The target was a bacterial ferredoxin: MRVAEVSEIRPGTSKLVVGPFDKPMALFNVNGQIFAINAVCPHRGGPLAAGTLTGSVVGCPWHGWTFDVTTGQPDHPGGHSVAAYDVKVEGGVVYVGWLTR

The starting design was an antibody Fv: VH: QVQLVQSGAEVKKPGSSVKVSCEASGVTSSEYTFSWVRQAPGQGLEWMGGIALSLGTANYAQKFQGRVTITADGLTSTVYMELSRLRSEDTAVYFCARGLGGEESAATFFFIWGQGTMVTVSA VL: DIQMTQSPSSLSASVGDRVTITCRASQSISQRLNWYQQKPGKAPSLLIFSISYSFSGVPSRFSGSGSGTDFTLTISSLQPEDFATYYCQQFYDDYSTFGQGTKVEIK

Backbone model:
Amino acid sequence: MRVAEVSEIRPGTSKLVVGPFDKPMALFNVNGQIFAINAVCPHRGGPLAAGTLTGSVVGCPWHGWTFDVTTGQPDHPGGHSVAAYDVKVEGGVVYVGWLTR
Amino acid sequence: QVQLVQSGAEVKKPGSSVKVSCEASGVTSSEYTFSWVRQAPGQGLEWMGGIALSLGTANYAQKFQGRVTITADGLTSTVYMELSRLRSEDTAVYFCARGLGGEESAATFFFIWGQGTMVTVSA
Amino acid sequence: DIQMTQSPSSLSASVGDRVTITCRASQSISQRLNWYQQKPGKAPSLLIFSISYSFSGVPSRFSGSGSGTDFTLTISSLQPEDFATYYCQQFYDDYSTFGQGTKVEIK
């Protein structure tokens, strides 16, 4: 599913999009590569697309829970994960799929 | 691609009630919230209340507490707003809007809006 | 209720101008501030969420900034299609209010 152009997402930044099956997704540019996770923090529903991205780790702006955007896994053992989605970049266009890594 | 389709315009008498529907195309996700926002002719936007689908609970603006009821039917992906004891100042366009949210907030940022429903209250 | 005050209430500007619209909250609202554009006869559309984050498809000339109680929407180079009314919105503590709106007219 086409959701954005790469030029809309500078390295170290994020974008909120709606992906397949009407899922809210947060896109992140990590060193030129685009990753996609569910946009809704599993803690209390905070918007991960408005989180602080440090390397590949995003912090939820509401309560500071952290997730690796490349995998959807929590930054530390025992934390909750978020769904990660397949991303394809072709001709400067970002496409997202449903499948998780 | 998701659209919010609202029910048609209504003309009502003072003291009556109106119920406006908002149907989401193909939506089954509980990750979203829905709100109702109205706009009187020539006026700004006014949030009336919202419902968090994950909790099934609604929050209302103080101004409308006791007059507004917001409900959702998950089987039909339809959200409703009912406003009672109508007055002429309730004449407005009523929008439904879908936002991102979870357990902590029924009103967030609204990235999909219905087309609006004109409700006219006149004697 | 948290009051949201926008300034100015209206303005006229030329294509290419930098336009600044401000919004002040009656108390601190953290990062829970959004901006919307509404064209005549249409539903509003989301421009900016959480102070400074652009929604998908929003032109890069739109940017948001601010903190605490004072927030700004900036249009870096005004275009003819930017004729609209702009609203800020807070959503602190599960309740929401909008600013009164700022009408932008293209000269």

The site spanned strand residues L16, V18, D22 and P24 and loops carrying V40, P47, A50 and W62, a largely nonpolar surface with some charged groups. Numbering is sequential along each chain. Antibody residues are marked heavy or light, and unmarked residues belong to the target. All structures and outcomes here were predicted by a model, with no experimental check.

## Mutant 1

Heavy F109I replaced a CDR-H3 ring that lay against L16 and P47. The mutant ranked higher than the start and became the best design so far. Isoleucine kept only P47, but light F55 reached V18, and light S56 gained V17 and a backbone hydrogen bond with L16. The smaller side chain may have let CDR-L2 settle against the strand.

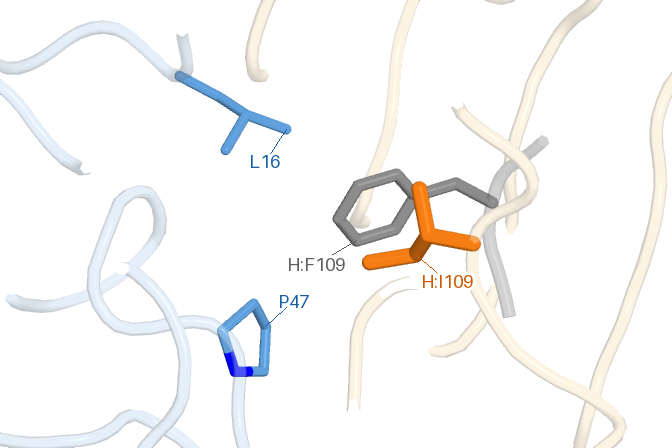
Heavy F109I beside L16 and P47, with the old side chain gray, the new one orange and target residues blue. Throughout, dashed lines are the polar contacts of just the one model drawn; the description keeps to bonds found in a majority of the models.

## Mutant 2

Heavy F111Y added a hydroxyl to a CDR-H3 ring touching V18 and P24. It ranked about level with the best design so far and was not kept. Both contacts persisted, and the hydroxyl apparently added nothing.

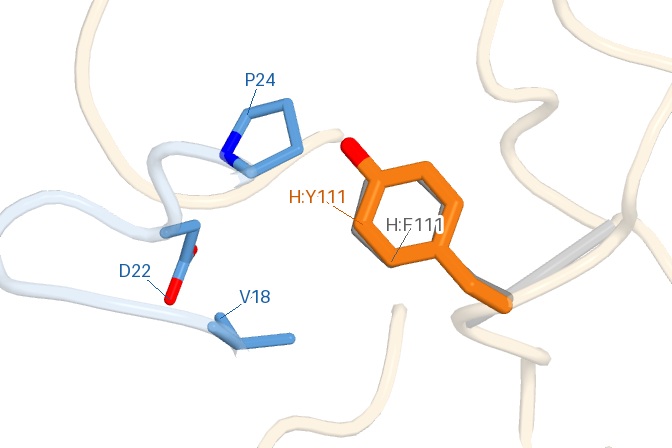
Heavy F111Y near V18, D22 and P24.

## Mutant 3

Light Y53H changed a CDR-L2 tyrosine that rested on A50 and hydrogen-bonded to its backbone. The calculation showed no real preference, so tyrosine stayed. Histidine held the contact without the bond. Elsewhere, new hydrogen bonds from heavy T28 and heavy S29 to D22 may have offset losses at P47, V18 and V3.

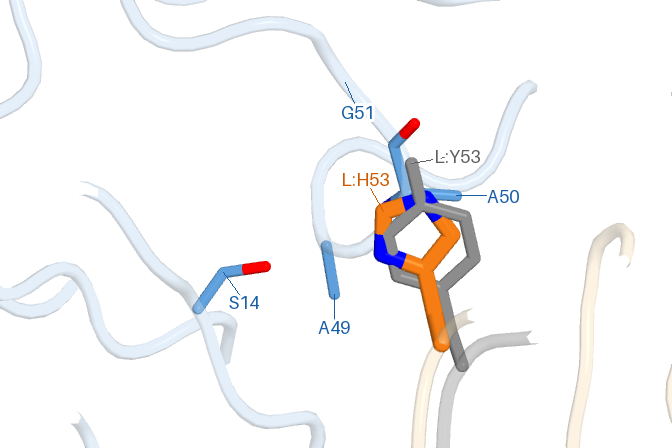
Light Y53H near S14, A49, A50 and G51.

## Mutant 4

Heavy E104G + light Y53L removed a CDR-H3 glutamate touching R44 and the tyrosine bonded to A50. The pair was computed to be unfavorable. Glycine left the target, although heavy E103 took over at R44. Leucine still met A50, but light S56 lost its backbone bond with L16. A looser CDR-L2 could explain the result, though neither substitution was isolated.

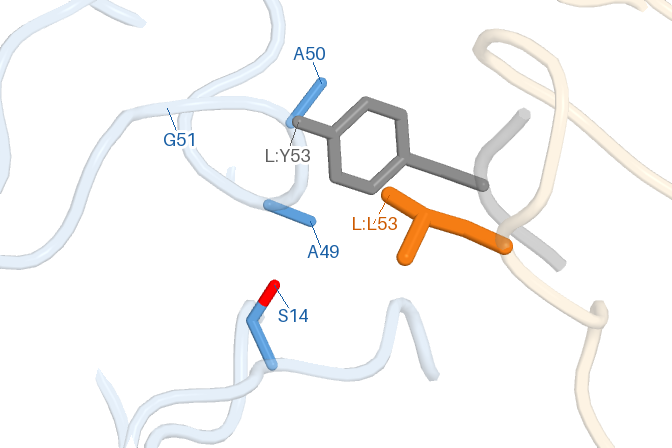
Light Y53L near S14, A49, A50 and G51.

## Mutant 5

Heavy I109L swapped the isoleucine on P47 for its isomer. This scored below the best design so far. Leucine only grazed L16 and P47, and light F55 lost V18. Since isoleucine had also beaten phenylalanine, branching close to the backbone probably suited this space.

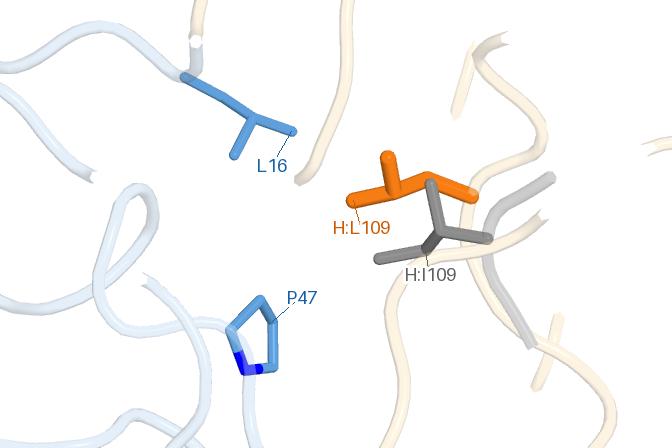
Heavy I109L beside L16 and P47.

## Mutant 6

Heavy G26A + heavy R98T altered a CDR-H1 glycine with no lasting contact and a CDR-H3 arginine that bonded to both the carboxylate and the backbone of D22. The mutant ranked far lower, and the model could not place it reliably on the target. Threonine cannot form that salt bridge, a plausible cause, but losing glycine might also have strained CDR-H1.

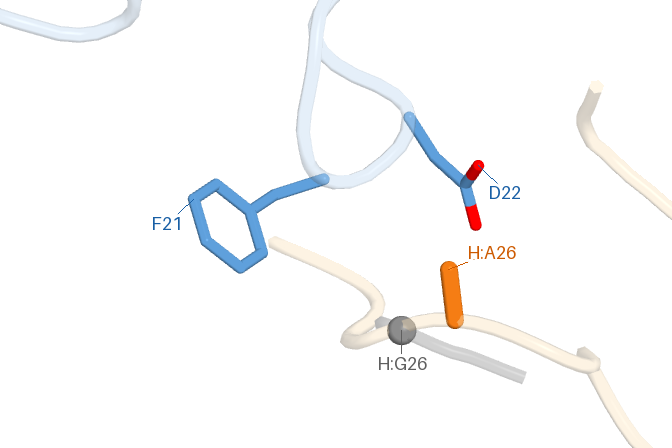
Heavy G26A near F21 and D22.

## Mutant 7

Heavy L100F + heavy T108S changed two CDR-H3 residues, a leucine among L16, P24, V40 and P47 and a threonine away from the target. The calculation favored the pair, which was carried forward. Phenylalanine added A39, while serine made no contact. The backbone of heavy G101 gained hydrogen bonds to G45 and W62, and heavy E103 met W62. The ring probably filled the nonpolar patch better, although serine may have helped shape the loop.

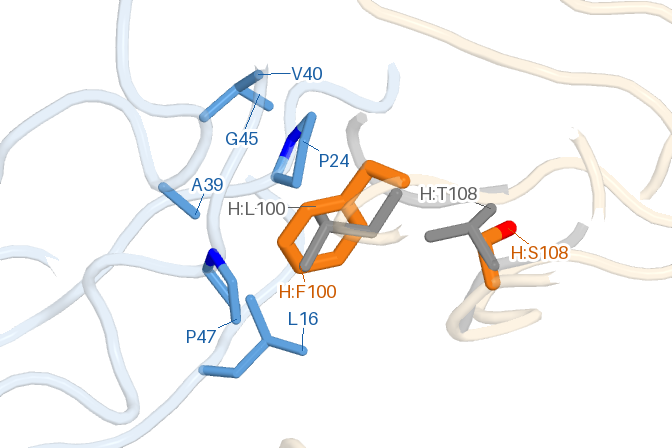
Heavy L100F + heavy T108S, with L16, P24, A39, V40, G45 and P47.

## Mutant 8

Heavy G101F + heavy I112L replaced that hydrogen-bonding glycine and an isoleucine touching D22. The result was far inferior by the score. The new ring reached V40, but both glycine bonds vanished, leucine left the target, and heavy F100 lost A39 and P47. A bulky side chain may have pushed the loop out of its seat, though the leucine could have contributed.

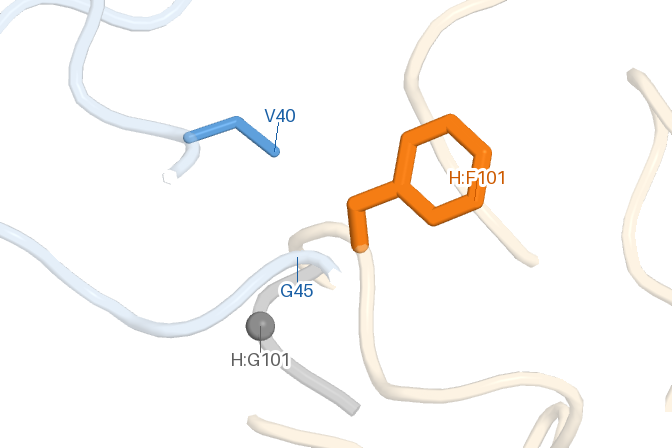
Heavy G101F near V40 and G45, with the old binder laid onto the new pose.

## Mutant 9

Light F49L + light Y53H changed a framework ring touching L16, A49 and A50 and the tyrosine on A50. This mutant scored above the best design so far and replaced it. Leucine retained only L16, and histidine stayed on A50. Histidine alone had been neutral earlier, which pointed to the leucine or the combination. Contacts were lost overall, so they did not explain the gain.

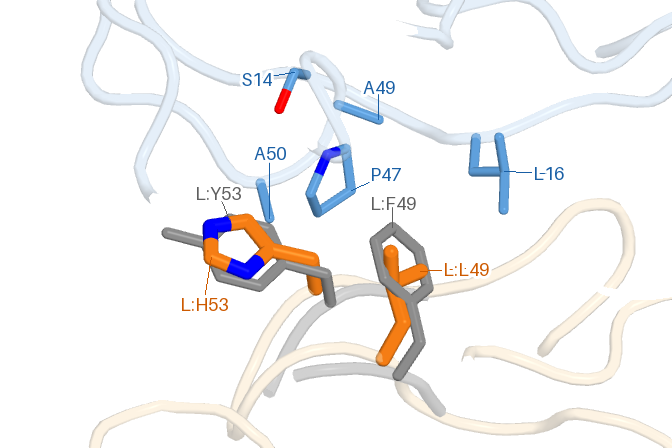
Light F49L + light Y53H, with S14, L16, P47, A49 and A50.

## Mutant 10

Heavy G101V + heavy F111M replaced the glycine bonded to G45 and W62 and the ring on V18 and P24. It was strongly disfavored by the calculation. Valine made neither bond and merely brushed V40, R44 and G45, while methionine traded V18 for L16. A second large drop suggested that heavy position 101 had little room for a side chain, although again another substitution was present.

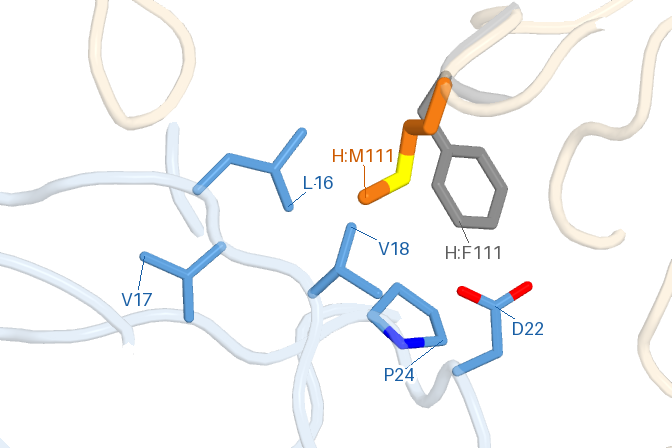
Heavy F111M near L16, V17, V18, D22 and P24.

## Mutant 11

Heavy Y32V + light F91L shrank two aromatics, one in CDR-H1 on P24 and one in CDR-L3 on W62. The mutant ranked lower. Valine kept P24, but leucine hardly reached W62. Weaker packing against the tryptophan was the likelier cost, though the two effects were not separated.

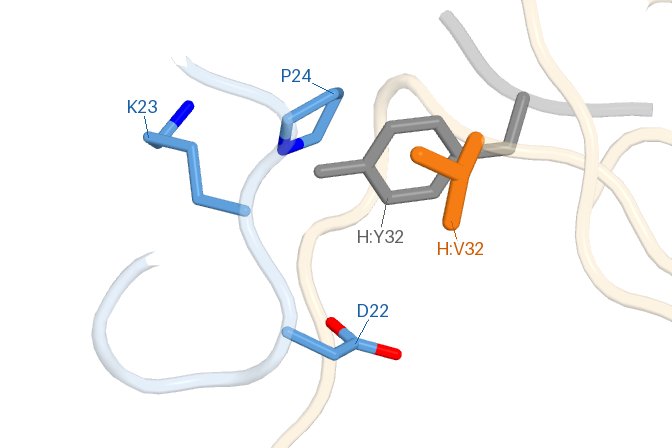
Heavy Y32V near D22, K23 and P24.

## Mutant 12

Heavy F100I replaced the ring spanning L16, P24, A39, V40 and P47. The substitution was computed to be unfavorable. Isoleucine lost A39 and P47, and heavy E31 lost its salt bridge with K23. New light-chain hydrogen bonds to A49 and K15 did not compensate. Isoleucine was probably too short to cover the patch.

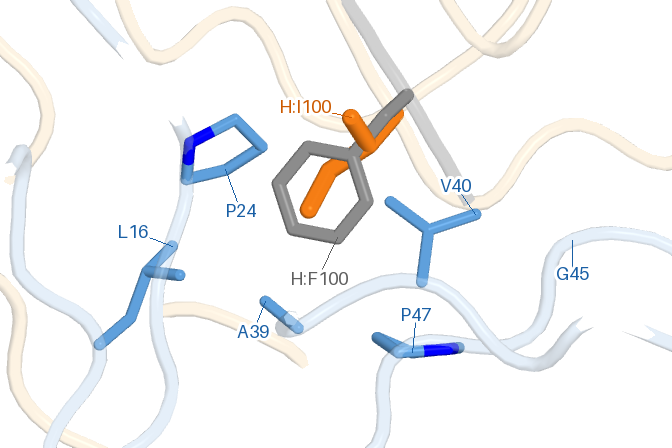
Heavy F100I among L16, P24, A39, V40, G45 and P47.

## Mutant 13

Heavy F100L + heavy I109L put leucines in place of the same ring and of the isoleucine on P47. The pair scored far below the best design so far. Heavy L100 lost A39 and V40, heavy L109 made only glancing contacts, and both bonds from heavy G101 disappeared. Heavy I109L had been unfavorable alone, and losing the ring probably unseated CDR-H3 further.

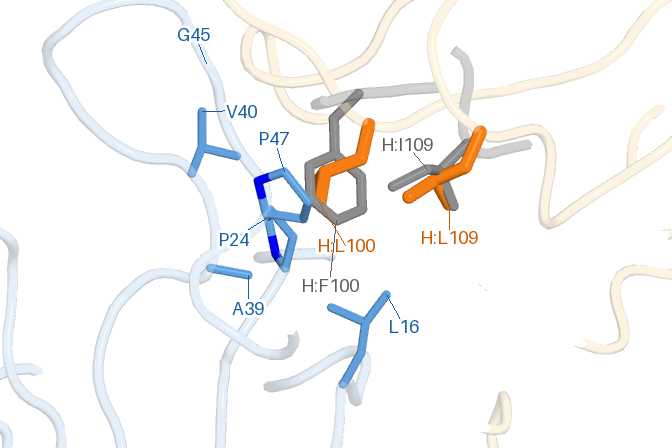
Heavy F100L + heavy I109L, with L16, P24, A39, V40, G45 and P47.

## Mutant 14

Heavy Y32T + light S50V changed the tyrosine on P24 and a CDR-L2 serine that only skimmed P47, A50 and W62. Superior by the score, this became the best design so far. Valine sat against A50 and W62, threonine left the target, and heavy V27 reached F21. Better nonpolar packing may have outweighed lost polar contacts with K23, G45 and H63, but neither substitution was tested alone.

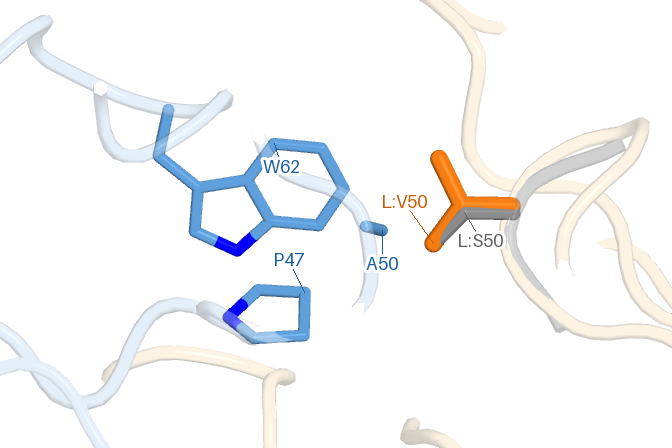
Light S50V beside P47, A50 and W62.

## Mutant 15

Heavy F100W enlarged the ring covering the patch from L16 to P47. The calculation disfavored it. Tryptophan gained a hydrogen bond to the G45 backbone but lost A39. With isoleucine also ranking lower, the site seemed to prefer phenylalanine's size and shape.

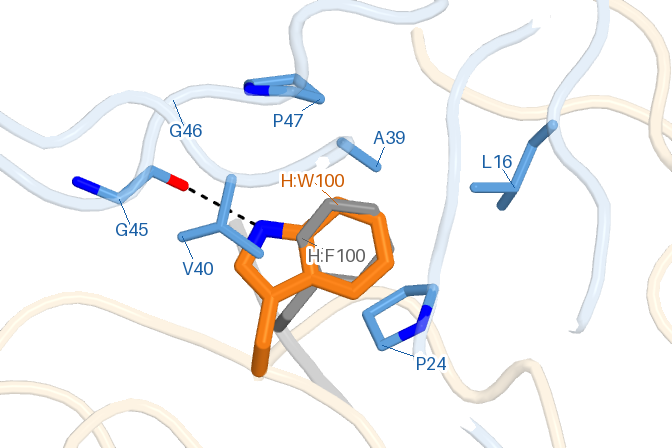
Heavy F100W among L16, P24, A39, V40, G45, G46 and P47.

## Mutant 16

Light S30V + light S54E replaced a CDR-L1 serine grazing W62 and a CDR-L2 serine hydrogen-bonded to K15 and, through its backbone, to L16. The ranking hardly moved, and both serines were retained. Valine made no lasting contact, while glutamate kept the backbone bond and formed a salt bridge with K15. An exposed charge pair may have offered little over the existing hydrogen bond.

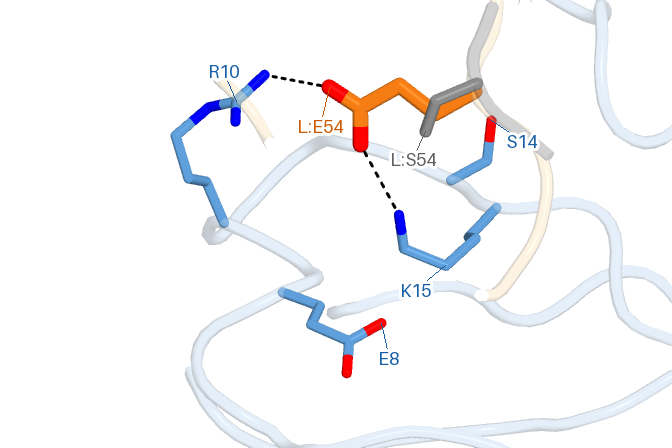
Light S54E near E8, R10, S14 and K15.

## Mutant 17

Heavy E31D + heavy F100L shortened a CDR-H1 glutamate touching V40 and removed the ring from the L16 and P47 patch. This was inferior by the score. Aspartate still touched V40, whereas leucine lost A39. Poorer filling of the patch fitted the earlier results, although the aspartate may have shared the cost.

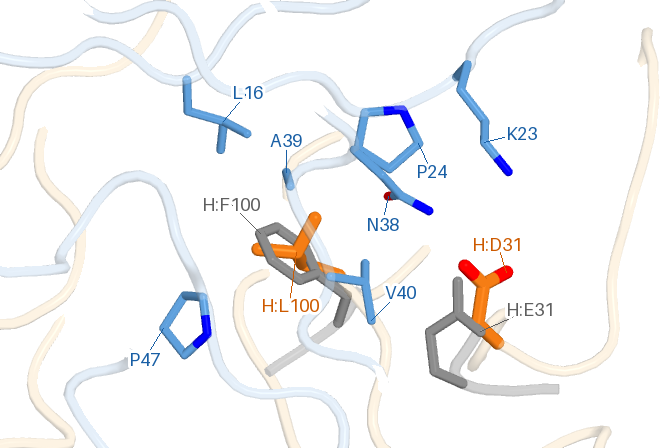
Heavy E31D + heavy F100L, with L16, K23, P24, N38, A39, V40 and P47.

## Mutant 18

Heavy F111M + light F55I replaced two rings, the first on V18 and P24, the second on L16 and V18 with a backbone bond to K15. The mutant ranked lower. Methionine kept its contacts and added L16, but isoleucine retained only L16. Heavy E104 also lost its salt bridge with R44, while heavy E31 gained one with K23. Flat rings may have covered the strand better, though neither substitution was isolated.

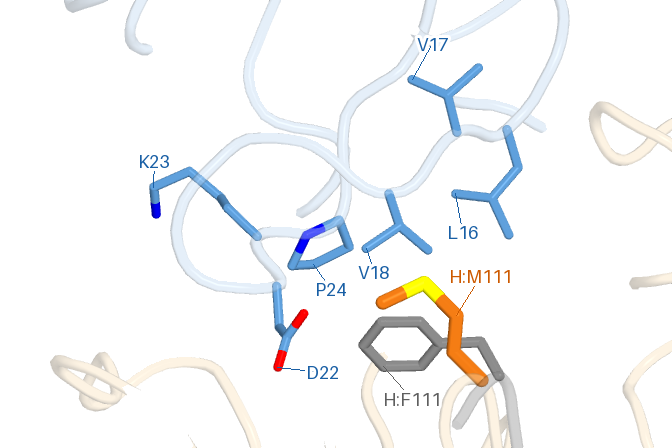
Heavy F111M near L16, V17, V18, D22, K23 and P24.

## The final design

Mutant 14 was the best overall, ranking far higher than the start with a confidently predicted interface. It carried heavy Y32T + L100F + T108S + F109I and light F49L + S50V + Y53H.

Its sequence was: VH: QVQLVQSGAEVKKPGSSVKVSCEASGVTSSETTFSWVRQAPGQGLEWMGGIALSLGTANYAQKFQGRVTITADGLTSTVYMELSRLRSEDTAVYFCARGFGGEESAASIFFIWGQGTMVTVSA VL: DIQMTQSPSSLSASVGDRVTITCRASQSISQRLNWYQQKPGKAPSLLILVISHSFSGVPSRFSGSGSGTDFTLTISSLQPEDFATYYCQQFYDDYSTFGQGTKVEIK

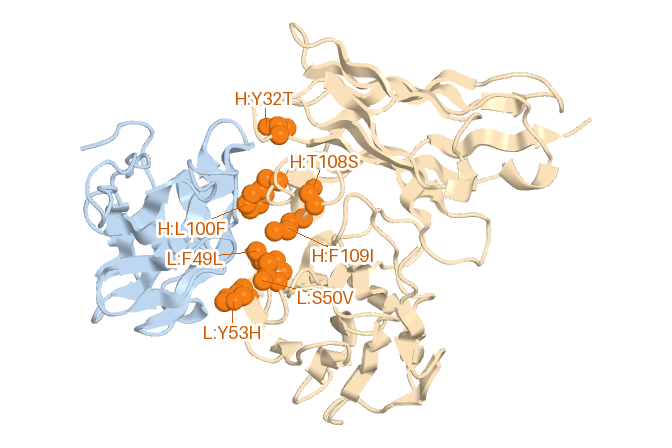
The final complex, with the target pale blue, the binder pale orange and side chains that differ from the start as orange spheres.

## What this target wants

The predictions favored a close nonpolar fit centered on CDR-H3: phenylalanine at heavy 100 across L16, P24, A39, V40 and P47, and isoleucine at heavy 109 against P47. Less directly, they favored glycine at heavy 101, rings at heavy 111 and light 55 over V18, and phenylalanine at light 91 beside W62. Leucine at light 49 on L16 and valine at light 50 on A50 and W62 each arrived in a favorable pair. Light S54 and light S56 tied CDR-L2 to the L16 backbone.

The calculations argued against smaller or larger side chains at heavy 100, leucine at heavy 109, and bulk at heavy 101. Heavy G26 and heavy R98 seemed safest left alone, since changing both cost a reliable pose. Extra hydrogen bonds or salt bridges did not by themselves raise the ranking, and the shape of the nonpolar side chains appeared to matter more.